User: The target is acylphosphatase from Hyphomicrobiales.

Target sequence: MSDLLTIHVLIEGRVQGVGYRAWCADEAIARDLSGWVRNLKSGAVEAVFSGNKETVSDMLDAVWHGPRFARVRTVNELDVVEPSNGSFEIRDTA

Starting nanobody: EVQLVESGGGLVQPGGSLRLSCAASGFLFFVWGMSWVRQAPGKGLEWVATINYSGTKIDYVDSVKGRFTISRDNAKKSLYLQMNSLRAEDTAVYYCAKGANRNGPLESRGQGTLVTVSS

Structure prediction before any mutation:
Amino acid sequence: MSDLLTIHVLIEGRVQGVGYRAWCADEAIARDLSGWVRNLKSGAVEAVFSGNKETVSDMLDAVWHGPRFARVRTVNELDVVEPSNGSFEIRDTA
Amino acid sequence: EVQLVESGGGLVQPGGSLRLSCAASGFLFFVWGMSWVRQAPGKGLEWVATINYSGTKIDYVDSVKGRFTISRDNAKKSLYLQMNSLRAEDTAVYYCAKGANRNGPLESRGQGTLVTVSS
């Protein structure tokens, strides 16, 4: 049953300047997920999660909460991207 | 784009039942948790229920426990709310929302479906 999934998301709301990327990376690493997270100049956060389908789905529930001061309004899928491997990373602002 | 279309509302007497449906499109329904929220006339949004992607983790606001049942059909990309033993206090517009977030208001993409419980 362990299917692999890669999902590419745009996270909008009060999500920058509140520790969201560090929180996101910690949560993804704890779940043994690959991928990355970064801020966008628009004020949004962009992320890719790769790993076990169930684990990715659990992570997708978690991103709605974020760290204590985050206020996530939407989480929407973006275009499909290549699966990520290795450690989860925080990438430069784009 | 994410689209969520609620249906199944109507006028019902106290003690009656209704089943709400939510048709989803524009996202990978089977990987996302989902929620029902409601808004009574002149009130703010109230979270009602959440269900995770597989249907194995479910939670309800206390006022509906034992009366409402959330469920999903991933093959049909549909979310459901079976409402039994309805009370006047359940009168509201009901919205489905993407995300299993019970800590704050969730944005709905649809128009909602009105449930009126009245003698």

Model: All structures and outcomes here are computed predictions, with no experimental confirmation.

User: Numbering each chain sequentially, what does aspartate in place of the binder's Asn101, in CDR3, do?

Model: Predicted binding is essentially unchanged. Like asparagine, aspartate rests against the target's Trp64, and it also reaches His65, to no evident benefit. The starting design remains the current lead.

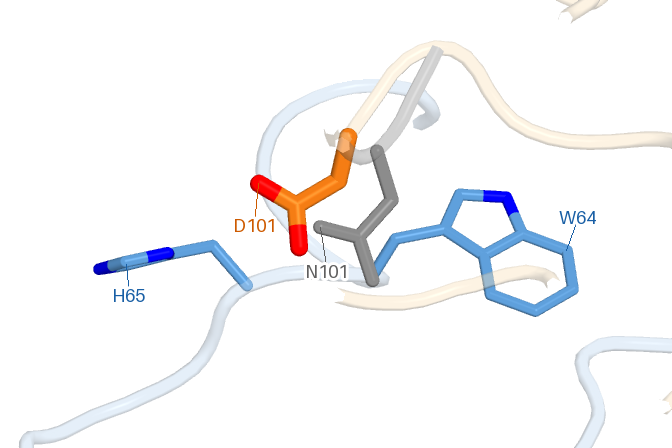
Aspartate (orange) in place of Asn101 (gray), with target residues Trp64 and His65 (blue). Here and below, any dashes link polar atoms that lie close in one sampled model; only those that persist from model to model count as bonds in the text.

User: What about tyrosine in place of Pro105, in the same loop?

Model: This candidate is a poorer predicted binder. Proline has no steady contact, whereas tyrosine meets the target's Arg73, and neighboring residues gain contacts with target Trp64, His65 and Arg71. However, binder Glu107 loses its salt bridge to Arg73, and binder Leu28 no longer lies against target Glu77. Those losses may outweigh the gains.

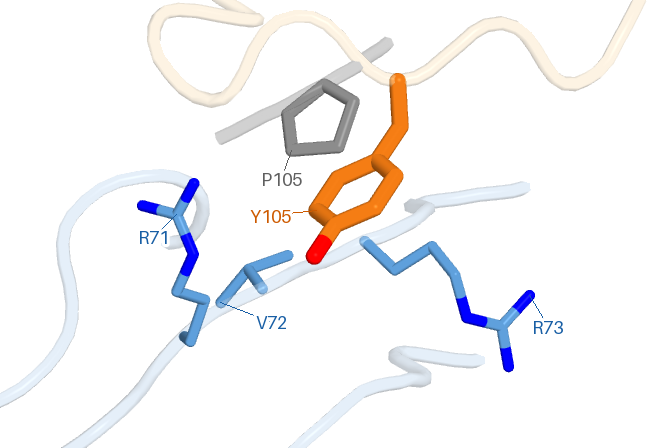
Tyrosine in place of Pro105, the old binder overlaid on the new pose, with target Arg71, Val72 and Arg73.

User: And threonine in place of Val31, in CDR1?

Model: Predicted binding is greatly reduced. The backbone hydrogen bond to the target's Ser57 survives, but valine's contacts with target Leu5 and Leu60 disappear. Threonine trades a methyl group for a hydroxyl, which probably suits these hydrophobic neighbors poorly.

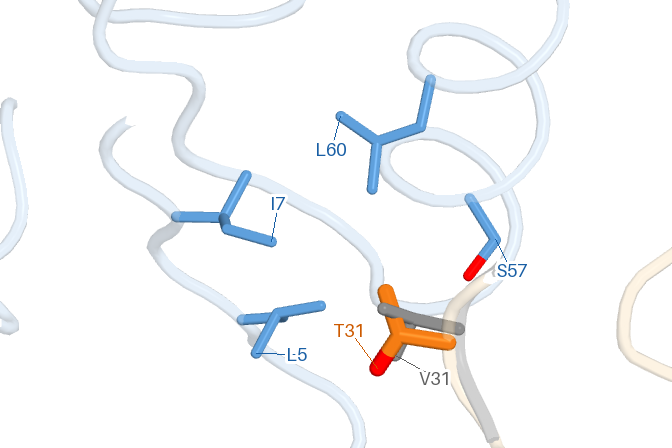
Threonine in place of Val31, with target Leu5, Ile7, Ser57 and Leu60.

User: How does phenylalanine fare in place of Asn101?

Model: It is predicted to be harmless, but offers no gain and is not kept. Asparagine lies against the target's Trp64, while phenylalanine only grazes it, so the aromatic rings apparently fail to stack usefully.

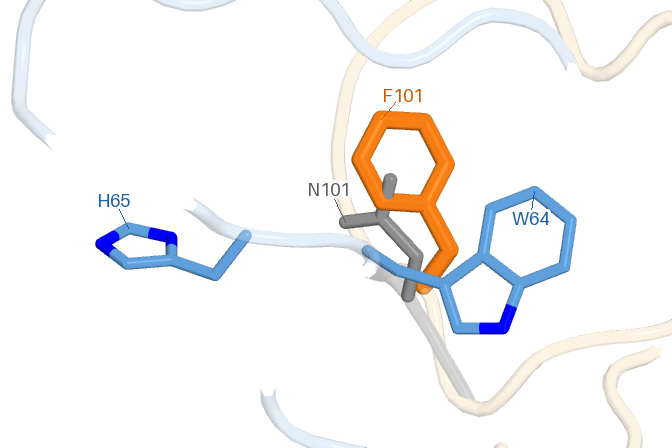
Phenylalanine in place of Asn101, near target Trp64 and His65.

User: What happens with valine in place of Ala100, in CDR3?

Model: Predicted binding is improved, and this candidate becomes the current lead. Alanine hardly reaches the target's Asp61, whereas valine fits against both Asp61 and Trp64 on the helix. Binder Asn101 also gains a hydrogen bond to the Trp64 backbone. The branched side chain probably fills space that alanine leaves open.

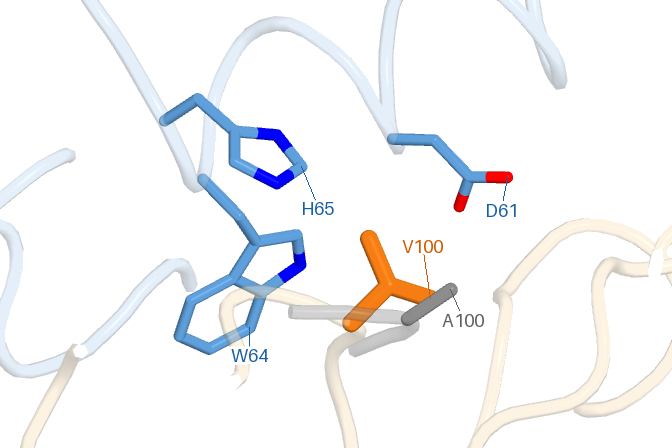
Valine in place of Ala100, with target Asp61, Trp64 and His65.

User: Suppose we combine glutamine in place of Val100, threonine in place of Asn101 and aspartate in place of Glu107?

Model: Together they are predicted to be very harmful. On the target, glutamine still touches Asp61 but loses Trp64, and threonine lacks the hydrogen bond to the Trp64 backbone. Aspartate preserves the Arg73 salt bridge and adds contact with Thr74. A looser hold on Trp64 is a plausible cause, though this candidate cannot apportion blame.

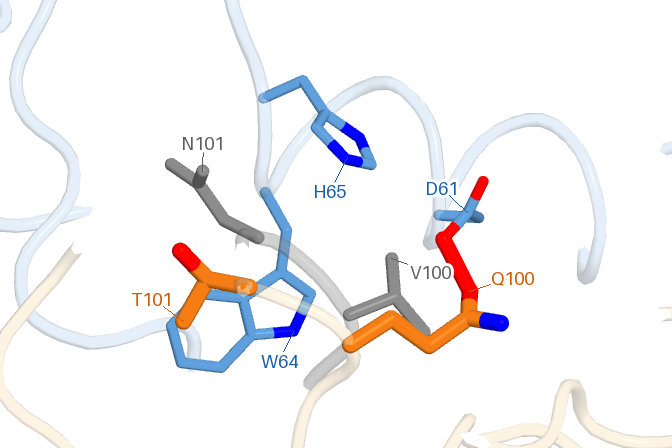
Glutamine in place of Val100 and threonine in place of Asn101, with target Asp61, Trp64 and His65.

User: In CDR2, what about glutamine in place of Tyr53?

Model: This candidate is predicted to bind more weakly than the current lead. Tyrosine lies across Glu54 and Ser57 on the target's helix, while glutamine touches only Ser57. A narrow, flexible side chain seems a poor substitute for the broad ring.

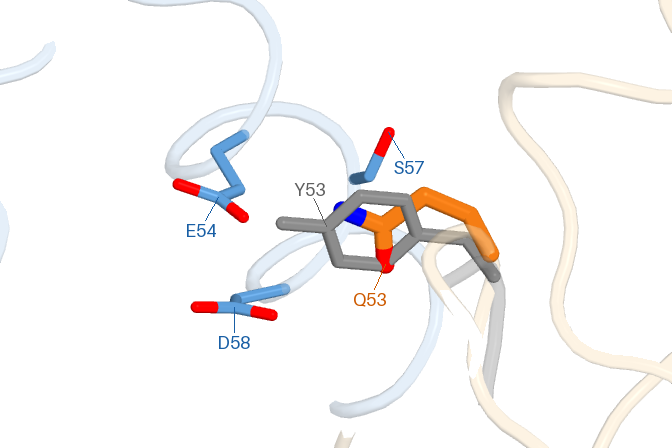
Glutamine in place of Tyr53, beside target Glu54, Ser57 and Asp58.

User: And isoleucine in place of Lys98, in CDR3?

Model: That is predicted to destabilize the complex severely. Lysine runs alongside the target's Trp64 and hydrogen bonds to Asn76 and the Val75 backbone. Isoleucine, shorter and without an amino group at its tip, loses these bonds and only brushes Trp64. Binder Val100 loses its contact with that tryptophan too.

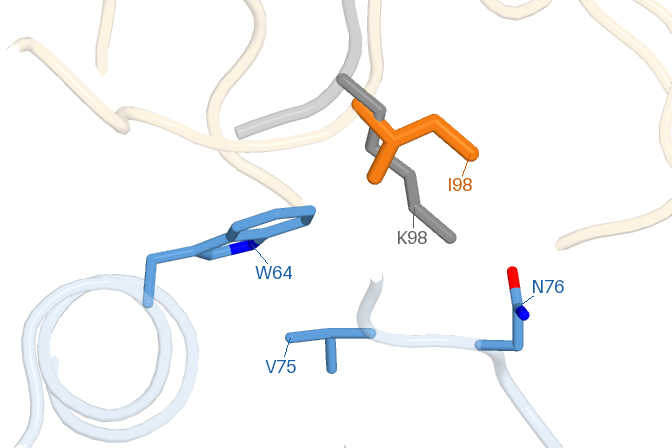
Isoleucine in place of Lys98, with target Trp64, Val75 and Asn76.

User: What does threonine in place of Asn101 do alone?

Model: Predicted binding is reduced. Threonine still touches the target's Trp64 but gives up the hydrogen bond to its backbone and the contact with His65. Binder Pro105 gains contact with Trp64, while Glu107 shifts its packing from target Arg73 to Thr74. Either the local losses or this loop adjustment could be responsible.

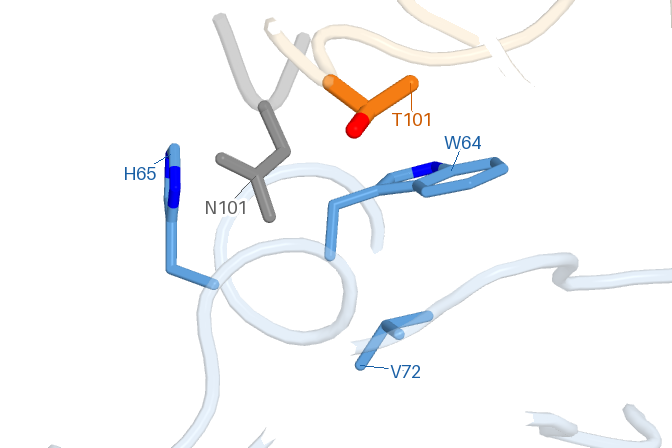
Threonine in place of Asn101, with target Trp64, His65 and Val72.

User: How about asparagine in place of Tyr53?

Model: It makes a much poorer predicted binder. Asparagine touches the target's Ser57 and adds a hydrogen bond to it but, like glutamine, misses Glu54. The new bond apparently cannot replace the ring's coverage. The contacts do not explain why asparagine fares worse than glutamine.

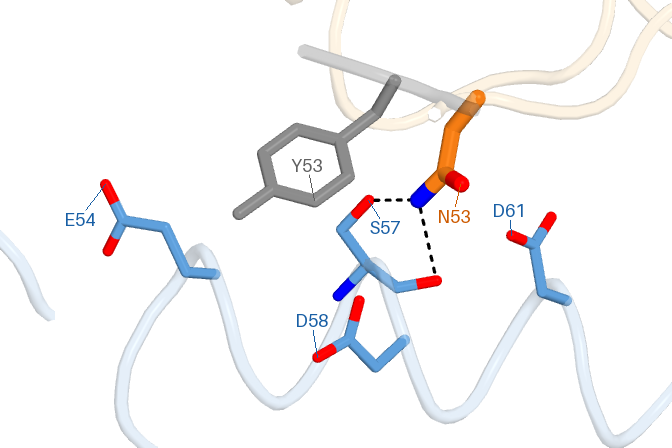
Asparagine in place of Tyr53, with target Glu54, Ser57, Asp58 and Asp61.

User: What about aspartate in place of Asn101, tyrosine in place of Pro105 and asparagine in place of Leu106 together?

Model: The combination is predicted to be helpful, and all three join Val100 in the current lead. Aspartate has no steady contact, giving up the target's Trp64 and His65. Tyrosine leans on target Arg71, where proline meets Arg73. The new asparagine settles against Trp64, which leucine only skims.

In the starting design, the aspartate alone is predicted to be harmless and the tyrosine harmful. The loop may fit better as a whole here, but no single mutation can take the credit.

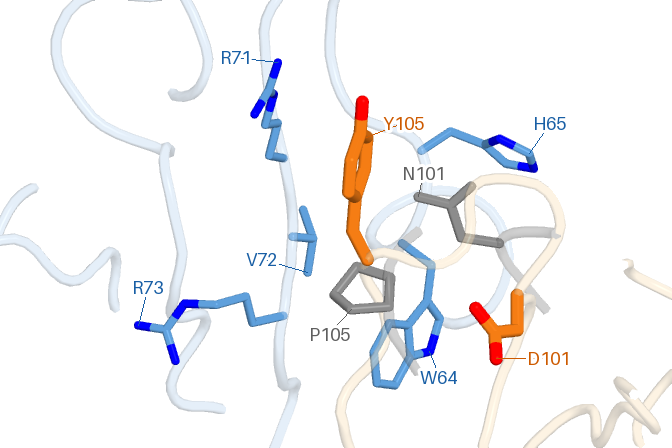
Tyrosine in place of Pro105 and aspartate in place of Asn101, with target Trp64, His65, Arg71 and Arg73.

User: And methionine in place of Val100, lysine in place of Arg102 and phenylalanine in place of Asn106?

Model: Predicted binding is sharply reduced. Methionine keeps the target's Asp61 but loses Trp64, and phenylalanine loses Trp64 as well. Neither residue at binder position 102 makes a lasting contact. Binder Glu107 also loses its backbone hydrogen bond with target Arg73. The bulkier side chains may unseat the loop, though their effects are not separated.

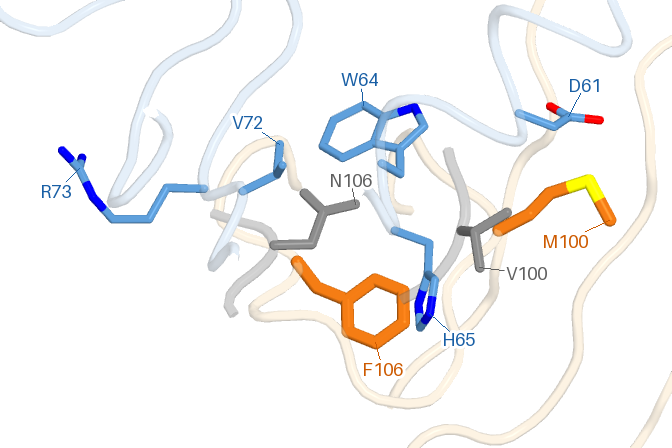
Methionine in place of Val100 and phenylalanine in place of Asn106, with target Asp61, Trp64 and Arg73.

User: Back in CDR1, what does threonine in place of Leu28 do?

Model: Predicted binding is about the same, so leucine stays. The backbone hydrogen bond to the target's Glu77 persists, and another hydrogen bond to that glutamate replaces leucine's packing, seemingly an even trade.

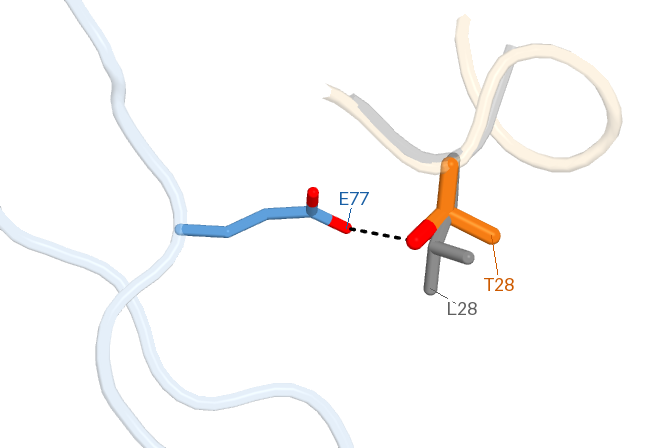
Threonine in place of Leu28, beside target Glu77.

User: What about arginine in place of Phe27, asparagine in place of Gly33 and leucine in place of Gly99?

Model: This candidate is predicted to bind far more weakly. In the current lead, Gly33 hydrogen bonds through its backbone to target Asp61, while Phe27 grazes target Glu77 and Gly99 grazes Trp64. The mutated binder cannot be placed reliably, so its contacts are unknown. Crowding where the glycines sit is only a possibility.

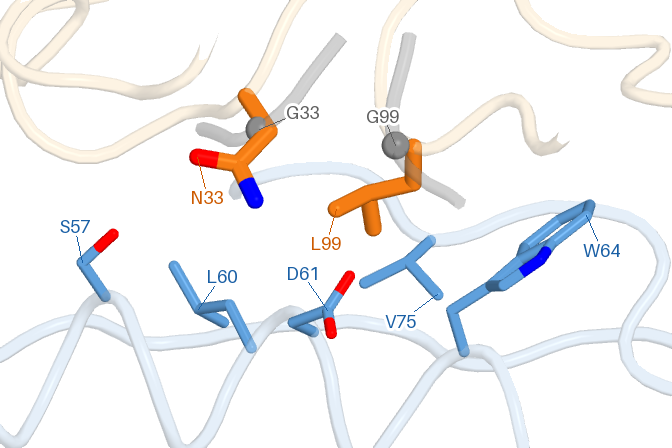
Leucine in place of Gly99 and asparagine in place of Gly33, with target Leu60, Asp61 and Trp64.

User: And tyrosine in place of Gly99?

Model: It is predicted to be very harmful. Tyrosine presses against the target's Trp64 and His65 and hydrogen bonds to the latter, while the loop gains contacts with target Arg73 and Thr74. Yet binder Trp32 loses Trp64, and Gly33 and Val100 lose their hold on target Asp61. The large ring probably wedges these binder residues away from the helix.

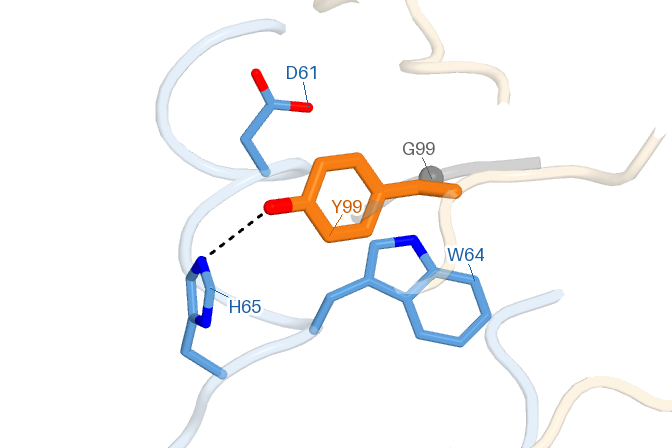
Tyrosine in place of Gly99, with target Asp61, Trp64 and His65.

User: How do arginine in place of Leu28, lysine in place of Arg102 and asparagine in place of Tyr105 fare?

Model: They are predicted to destabilize the complex. Arginine forms a salt bridge with the target's Glu77 but loses leucine's packing and backbone hydrogen bond. Binder position 102 still has no steady contact, and position 105 still touches target Arg71. Binder Trp32 loses its Trp64 contact and its hydrogen bond to Glu77. Disturbing CDR1 may cost more than the salt bridge returns, but no mutation is isolated.

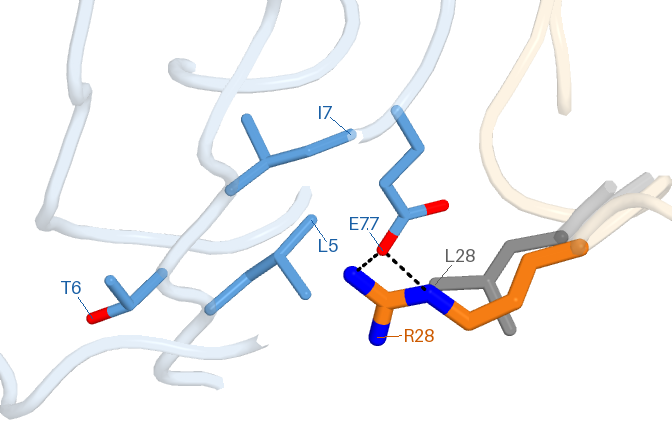
Arginine in place of Leu28, with target Leu5, Ile7 and Glu77.

User: What about aspartate in place of Phe30, in CDR1?

Model: This candidate is predicted to bind more tightly and becomes the current lead. Phenylalanine simply rests against Lys53 on the target's helix, whereas aspartate forms a salt bridge with it. A complementary charge appears to suit this lysine better than a hydrophobic ring.

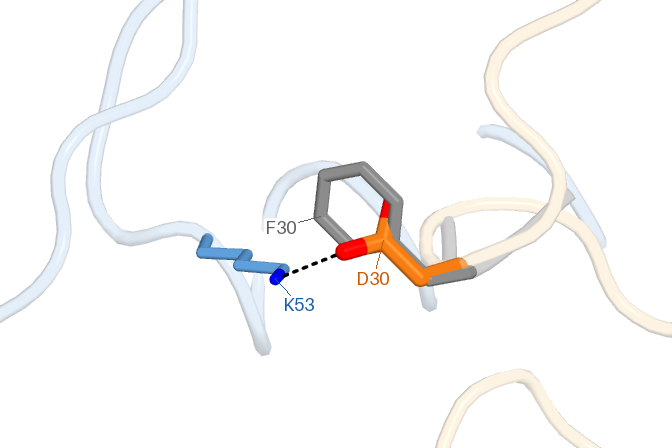
Aspartate in place of Phe30, beside target Lys53.

User: Which design is best overall?

Model: The current lead, carrying Asp30, Val100, Asp101, Tyr105 and Asn106, is best, and it is a far better predicted binder than the starting nanobody.

Final sequence: EVQLVESGGGLVQPGGSLRLSCAASGFLFDVWGMSWVRQAPGKGLEWVATINYSGTKIDYVDSVKGRFTISRDNAKKSLYLQMNSLRAEDTAVYYCAKGVDRNGYNESRGQGTLVTVSS

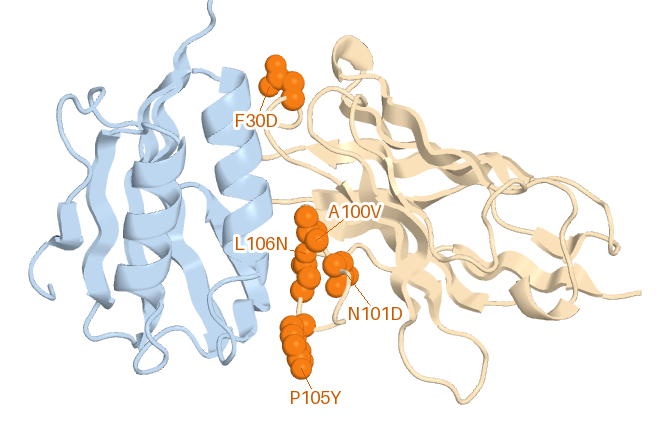
The final complex, with the target pale blue, the binder pale orange and side chains that differ from the start as orange spheres.

User: What does this target want from a binder?

Model: The predictions favor a hydrophobic center with well-placed polar contacts around it. In CDR1, they favor nonpolar Val31 against target Leu5 and acidic Asp30 opposite Lys53. Binder Trp32, never mutated here, touches target Ile7, Val9, Leu60, Trp64 and Val75 and hydrogen bonds to Glu77. Binder position 28 accepts leucine or threonine, both preserving the backbone bond to Glu77.

In CDR2, Tyr53's ring is favored over either amide. In CDR3, the predictions favor long, hydrogen-bonding Lys98 and compact, branched Val100. Asp101, Tyr105 and Asn106 are supported only as a set, while Glu107 supplies a salt bridge to target Arg73.

They disfavor bulk at binder Gly99, threonine at positions 31 and 101, and possibly longer side chains at 100. Above all, they argue against gaining new contacts at the expense of the existing hold on the target's Asp61, Trp64 and Glu77.